Reading an antibody interface on a Hymenobacter DUF1851 protein

The surface this antibody covers is built from helices and loops, with acidic side chains scattered among nonpolar ones. It belongs to our target, a DUF1851 domain-containing protein from Hymenobacter. Every structure and outcome here is computed, and none is an experimental measurement.

Target sequence: MSTDPEISIFTHHFGRPAPAVPPGDFFADKFDKSLWRMMYDEVGAGWYRQGFLYLFGAELPQLNLALTAWASILTPEVERTVIGRNAYGALLVAENTTEEGTDAPIGLLDPWQGTYATYEGLDFASLLSDWLPEDRLPGFLDQAVFDSFRASGGQLNQNEVLAIQTPVFQGGELTGANFQPEDVLAFHQRLGAARQA

Starting antibody Fv: VH: QVQLQQWGAGLLKPSETLSLTCAVYGGSFDYYRYSWIRQPPGKGLEWIGEITDSGYTNYNPSLKSRVTMSVDTSKNQFSLKVSSVTAADTAVYFCARSRLGSRLFEVWGKGTTVTVSS VL: QSVLTQPPSASGTPGQRVSISCSGSSSNIGAKSVWWYQQLPGTAPKLLIFTNKYRPSGVPDRFSGSKSGTSASLAISGLRSEDEADYYCAARDYSLRATVFGTGTKVTVL

Here is the predicted structure of the unmutated complex.
Amino acid sequence: MSTDPEISIFTHHFGRPAPAVPPGDFFADKFDKSLWRMMYDEVGAGWYRQGFLYLFGAELPQLNLALTAWASILTPEVERTVIGRNAYGALLVAENTTEEGTDAPIGLLDPWQGTYATYEGLDFASLLSDWLPEDRLPGFLDQAVFDSFRASGGQLNQNEVLAIQTPVFQGGELTGANFQPEDVLAFHQRLGAARQA
Amino acid sequence: QVQLQQWGAGLLKPSETLSLTCAVYGGSFDYYRYSWIRQPPGKGLEWIGEITDSGYTNYNPSLKSRVTMSVDTSKNQFSLKVSSVTAADTAVYFCARSRLGSRLFEVWGKGTTVTVSS
Amino acid sequence: QSVLTQPPSASGTPGQRVSISCSGSSSNIGAKSVWWYQQLPGTAPKLLIFTNKYRPSGVPDRFSGSKSGTSASLAISGLRSEDEADYYCAARDYSLRATVFGTGTKVTVL
Repeated sequence: MSTDPEISIFTHHFGRPAPAVPPGDFFADKFDKSLWRMMYDEVGAGWYRQGFLYLFGAELPQLNLALTAWASILTPEVERTVIGRNAYGALLVAENTTEEGTDAPIGLLDPWQGTYATYEGLDFASLLSDWLPEDRLPGFLDQAVFDSFRASGGQLNQNEVLAIQTPVFQGGELTGANFQPEDVLAFHQRLGAARQA
Repeated sequence: QVQLQQWGAGLLKPSETLSLTCAVYGGSFDYYRYSWIRQPPGKGLEWIGEITDSGYTNYNPSLKSRVTMSVDTSKNQFSLKVSSVTAADTAVYFCARSRLGSRLFEVWGKGTTVTVSS
Repeated sequence: QSVLTQPPSASGTPGQRVSISCSGSSSNIGAKSVWWYQQLPGTAPKLLIFTNKYRPSGVPDRFSGSKSGTSASLAISGLRSEDEADYYCAARDYSLRATVFGTGTKVTVL
């Protein structure tokens, strides 16, 4: 099976997952099973950048519950599924997973800023071939605090994030003292509630 | 090596239906996107539409009302029909394959010349 | 009808550098990747550049691509007689939900 040239761009920048995990079931109709195959075989589901980035893994659909905590900033008529996250709990969210799948918009939920945005032209194909390799998602690949946490011996369980304690939208600083491990769902419930206040 | 082989009627009268078929050899049919692209004499390329291996279609808005595409997975084939043809539909018609995750056309058929007479 | 505009022709002598522009909009080149195709006379197009600047295996490194804003460019350095062909840019247009091709550029080697 030949490699998709555009997926090779992603793999050049991010490698293969280490560790790999079972892929999630994000799109449950016949058009999405081919996108699934692309995700399983060519990209790989799992952890990237030494635990910083998590894409396409089986646990990500459970994080759809986290989106309910952010209902105040999300348009209610849009179908959404979480397809990735970073170690801080920022979420990559696929919208309107219609027949093509690869044209579905991708949004970024940023719990530090308390914002959700889609970007013109950001979809599955451009996420992998352009937006991630070229670091075009605001703040999403900023590993500075995470790298310091690991260098001091810190570790996260699979369901944990390195959670900002006082978010930036409440004046919090991006220093190690303002971060500690927290369950990913608990984190989103806490930050979504803070955003609503 | 993957190859696309295409065939169909090359000479039509106005109002007839253009019908072309493309078959995949030397590789998998599944997990790909298939397109038809046409090129009128002396002019540039025009994308007609696409179909996935599972049968999902998306057509150029300017042609959508007259275009139908289909797949036959048992034969590794996909097909194009363009109804109500006129002289403006005279062109070389190419089939092409891309990965589902992108729309770059990695493999092309050799083309079929279709002429619509007066 | 074409959404992407290219010069109709370009020419050079062997060894020269030739550049081809491709002008689009915010709904295509401004937001999406650009592909380039080479079409030799009497043949089907062939992928030359994908995702703005990458070359498939077998394409010589004298072909290069770039993108800035809503425009893209293909450059051919060290021009050779076999480069005489038509060249098309292409991109996805998210507003049309369609692939759009450039108007095409005929390269002539003198």

Numbering runs sequentially along each chain. Each round mutates the current lead, which at first is the starting design.

Round 1. Light-chain R92, in CDR-L3, forms a salt bridge with target D103. Is complex formation favoured or disfavoured by R92N?

Prediction: Disfavoured. The variant cannot be placed reliably on the target, so its contacts are unknown. A short, neutral asparagine presumably cannot replace the charge pairing.

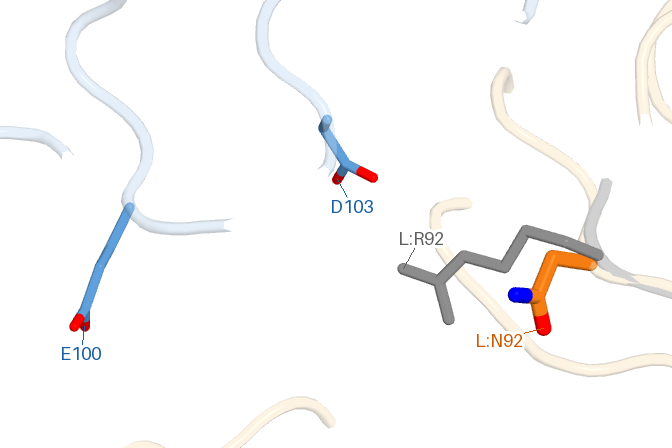
Light-chain R92N beside target E100 and D103, with the old side chain gray, the new one orange and target residues blue. Each close-up shows one of several predicted models, with close polar atoms joined by dashes; a bond that most other predictions lack is treated as absent in the text.

Round 2. Heavy-chain L104, in CDR-H3, rests against target P5 and E6. In which direction does L104A push binding?

Prediction: Sharply downward. No dependable arrangement of the complex emerges. Cutting leucine back to a methyl group probably leaves a gap against this target helix.

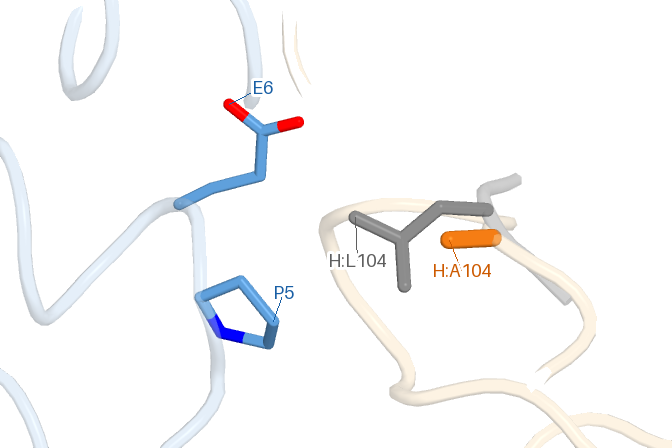
Heavy-chain L104A with target P5 and E6.

Round 3. Light-chain F50, a framework residue, lies against target P5 and I9. What's the verdict on F50D?

Prediction: Very unfavourable, with much weaker binding expected. The bound geometry is uncertain, but aspartate is costly to strip of water and seems a poor partner for proline and isoleucine.

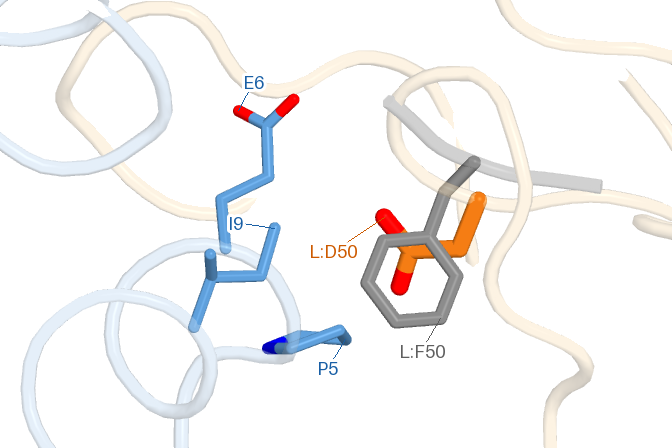
Light-chain F50D, overlaid on the earlier design's pose, with target P5, E6 and I9.

Round 4. Return to light-chain R92 and its salt bridge with target D103. Can we order R92W without worrying about losing binding?

Prediction: No, binding likely drops, and the modelled placement is again unreliable. Both a small polar residue and a large aromatic one fall short of arginine, which suggests that the positive charge matters.

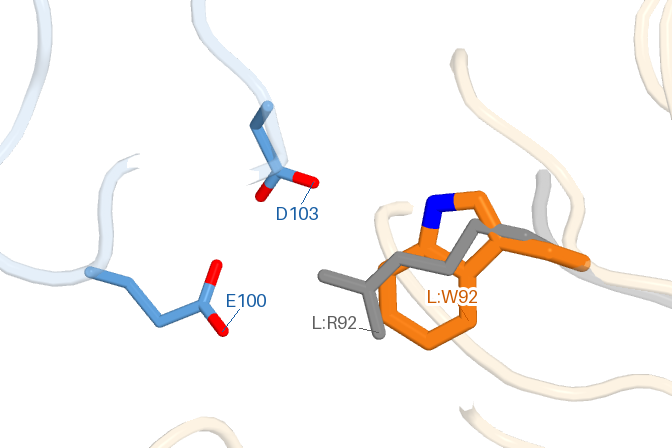
Light-chain R92W with target E100 and D103.

Round 5. Light-chain Y54, in CDR-L2, leans on target I9. Is Y54V deleterious to binding?

Prediction: Yes, severely. There is no trustworthy structure to inspect. Valine is hydrophobic, but it may be too short to cover I9 as the ring does.

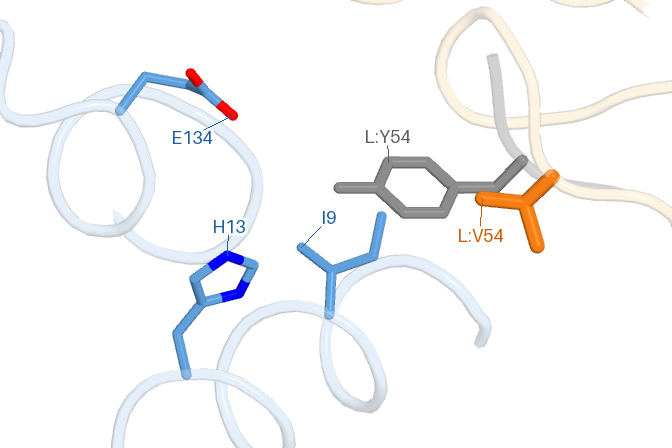
Light-chain Y54V with target I9, H13 and E134.

Round 6. Stay with light-chain Y54 and its contact with target I9. Does the Y54R variant represent an improvement in binding?

Prediction: No, a large regression, with the new contacts unresolved. Arginine offers length and valine offers hydrophobicity, yet neither suffices, so the broad aromatic face is probably what counts. The starting design remains the current lead.

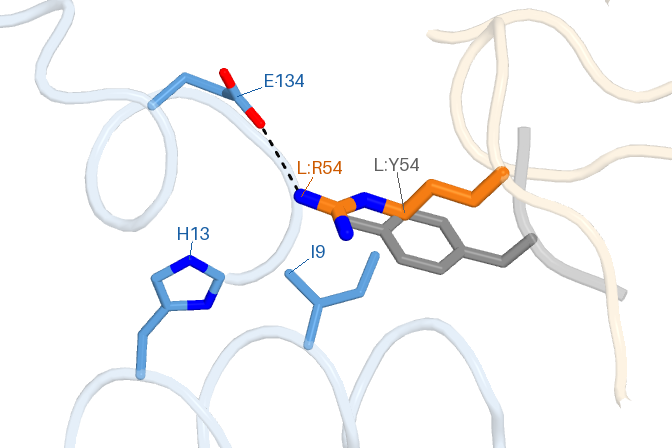
Light-chain Y54R with target I9, H13 and E134.

Round 7. Heavy-chain G101, in CDR-H3, only grazes target D4, E6, M38 and A125. Does G101R favour or disfavour complex formation?

Prediction: Formation is favoured. Arginine makes salt bridges with target D4 and E6, presses against I7, M38 and A125, and hydrogen-bonds to the A125 backbone. It appears to fill space that glycine leaves empty while pairing with the nearby acids. This variant becomes the current lead.

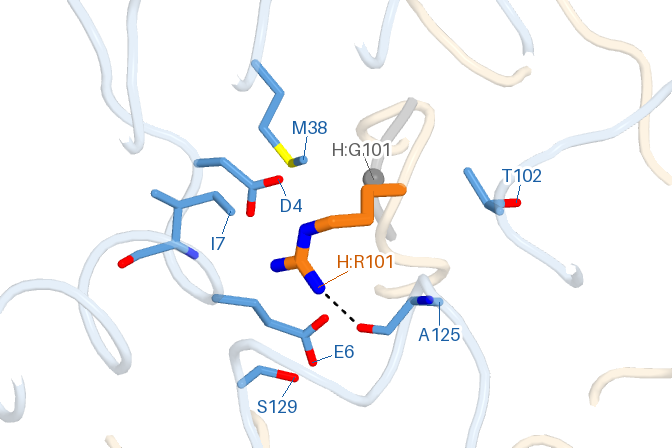
Heavy-chain G101R among target D4, E6, I7, M38 and A125.

Round 8. Heavy-chain E106, also in CDR-H3, touches target P5. Which way does E106L move binding?

Prediction: Steeply downward. Leucine still touches P5, so that contact does not explain the result. Elsewhere, heavy-chain R99 loses a hydrogen bond to target S2, heavy-chain R101 loses its packing against target A125, and heavy-chain D53 comes close to the like-charged target D32. Perhaps the glutamate helps hold the loop in shape. We keep E106.

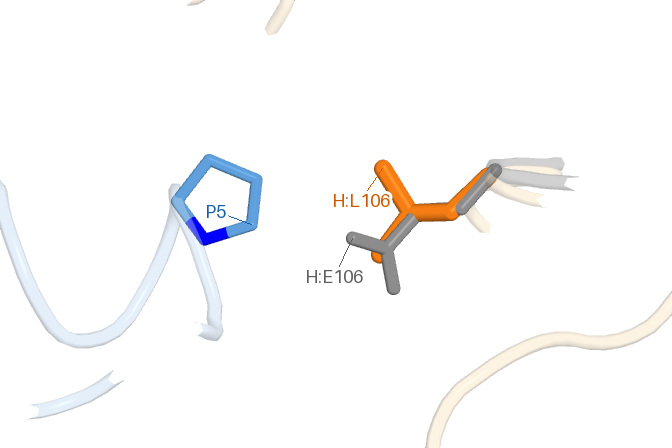
Heavy-chain E106L with target P5.

Round 9. Light-chain K53, in CDR-L2, forms a salt bridge with target E134. What's the verdict on K53L?

Prediction: Strongly unfavourable. Leucine finds no lasting contact with the target. A hydrogen bond appears between heavy-chain T52 and target D32, but apparently cannot make up for the lost charge pair. The lysine stays.

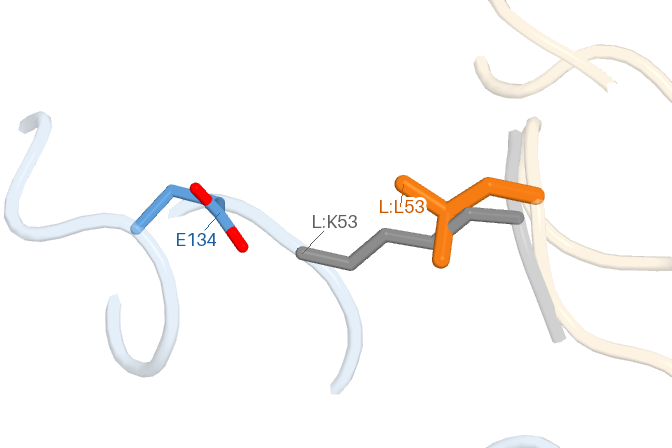
Light-chain K53L with target E134.

Round 10. Heavy-chain R101 pairs with target D4 and E6 and contacts I7, M38 and A125. Can we order R101L without fear of losing binding?

Prediction: Yes, binding should improve. Leucine nestles among target I7, M38, F124 and A125. The arginine's salt bridges go, target E100 trades heavy-chain R33 and R103 for light-chain R97, and heavy-chain L104 slips off target E6. A gain despite these losses suggests a mainly hydrophobic pocket, which leucine fills without the cost of burying a charge. The current lead now carries L101.

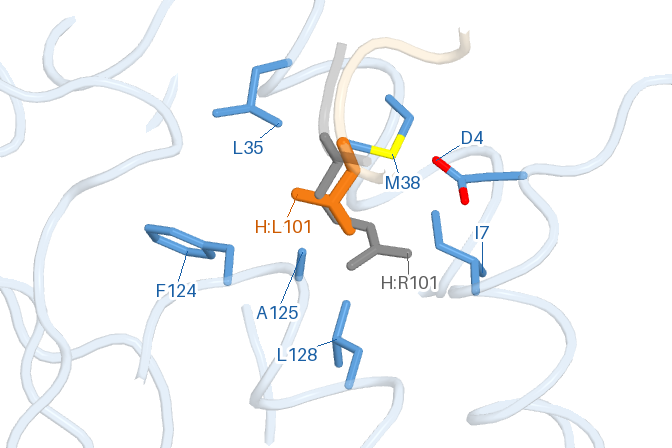
Heavy-chain R101L among target D4, I7, M38, F124 and A125.

Round 11. Heavy-chain D53, in CDR-H2, hydrogen-bonds to target S34. Is D53H deleterious to binding?

Prediction: No; it is advantageous. Histidine keeps the bond to S34. Heavy-chain R33 regains its salt bridge with target E100, heavy-chain Y56 settles against that same glutamate, and light-chain R97 switches from target E100 to D103. Removing a negative charge near target D32 may help, as may these rearrangements. H53 joins the current lead.

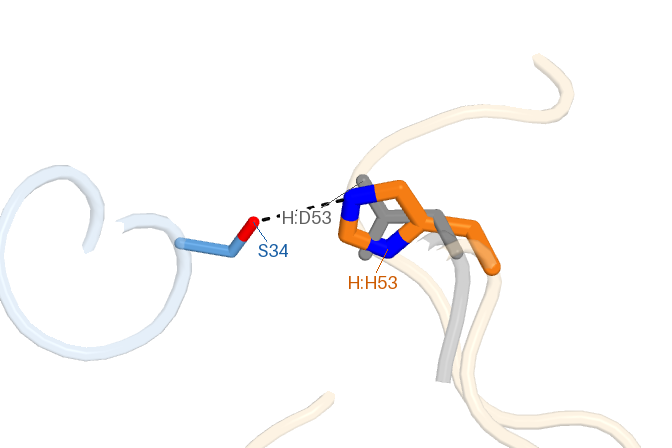
Heavy-chain D53H with target S34.

Round 12. Light-chain F50 covers target P5 and I9. Does the F50L variant improve binding?

Prediction: No, it is a regression. Leucine touches target P5 and E6 but no longer reaches I9. Taken with the aspartate result, this suggests that the position needs both nonpolar character and the span of the ring. We retain F50.

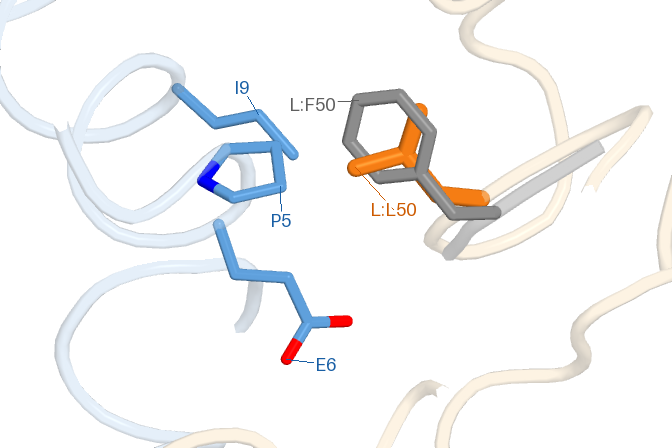
Light-chain F50L with target P5, E6 and I9.

Round 13. In the current lead, heavy-chain L101 sits among target I7, M38, M39, F124 and A125. Is complex formation favoured or disfavoured by L101K?

Prediction: Heavily disfavoured. Lysine keeps only I7 and M38. It probably brings a charge into the nonpolar pocket without the compensating salt bridges that arginine makes. The leucine stays.

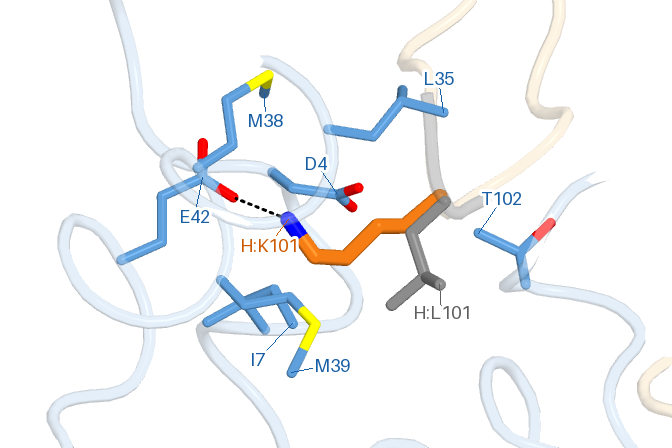
Heavy-chain L101K among target D4, I7, M38, M39 and E42.

Round 14. Light-chain K32, in CDR-L1, lies against target G121, hydrogen-bonds to its backbone and forms a salt bridge with target D123. In which direction does K32R push binding?

Prediction: Downward. Arginine keeps D123 but lets go of G121, while light-chain F50 and K53 lose target I9 and E134 respectively. Heavy-chain L101 gains a backbone hydrogen bond to target D4, and heavy-chain R103 a salt bridge with target E100, seemingly too little to compensate. The bulkier tip may shift how the light chain sits. We keep K32.

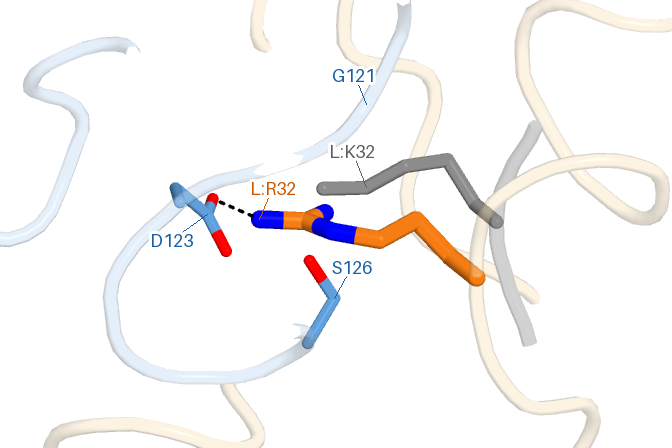
Light-chain K32R with target G121, D123 and S126.

The best design overall is the one from round 11. It carries heavy-chain G101L+D53H and is predicted to bind far better than the start.

Final sequence: VH: QVQLQQWGAGLLKPSETLSLTCAVYGGSFDYYRYSWIRQPPGKGLEWIGEITHSGYTNYNPSLKSRVTMSVDTSKNQFSLKVSSVTAADTAVYFCARSRLLSRLFEVWGKGTTVTVSS VL: QSVLTQPPSASGTPGQRVSISCSGSSSNIGAKSVWWYQQLPGTAPKLLIFTNKYRPSGVPDRFSGSKSGTSASLAISGLRSEDEADYYCAARDYSLRATVFGTGTKVTVL

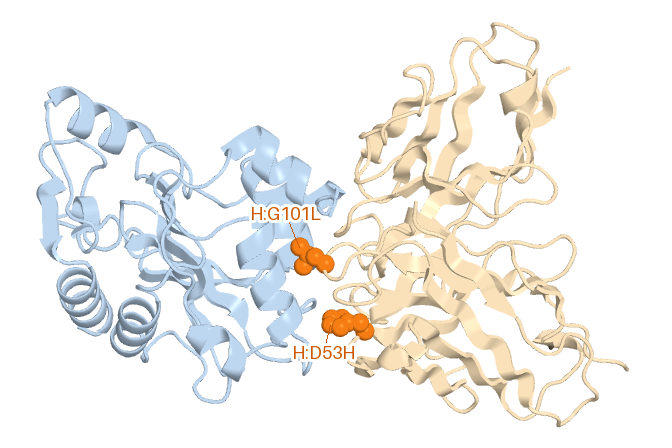
The whole final complex, with the target pale blue, the antibody pale orange and the side chains that differ from the start as orange spheres.

So what does this target want from a binder? The predictions favour leucine at heavy-chain 101, filling the pocket lined by target I7, M38, M39, F124 and A125, and histidine over aspartate at heavy-chain 53, opposite target S34. Along the target helix bearing P5, E6 and I9, they favour aromatic rings at light-chain 50 and 54, with leucine at heavy-chain 104 and glutamate at heavy-chain 106. Target D123, E134 and D103 are best met by the positive charges of light-chain K32, K53 and R92 respectively.

The predictions argue against shrinking the side chains that cover that helix, neutralising light-chain K53 or R92, putting leucine at heavy-chain 106, or placing an unpaired charge in the pocket. Even a swap that keeps the charge deserves caution where, as at light-chain K32, the side chain also fits against the target's backbone.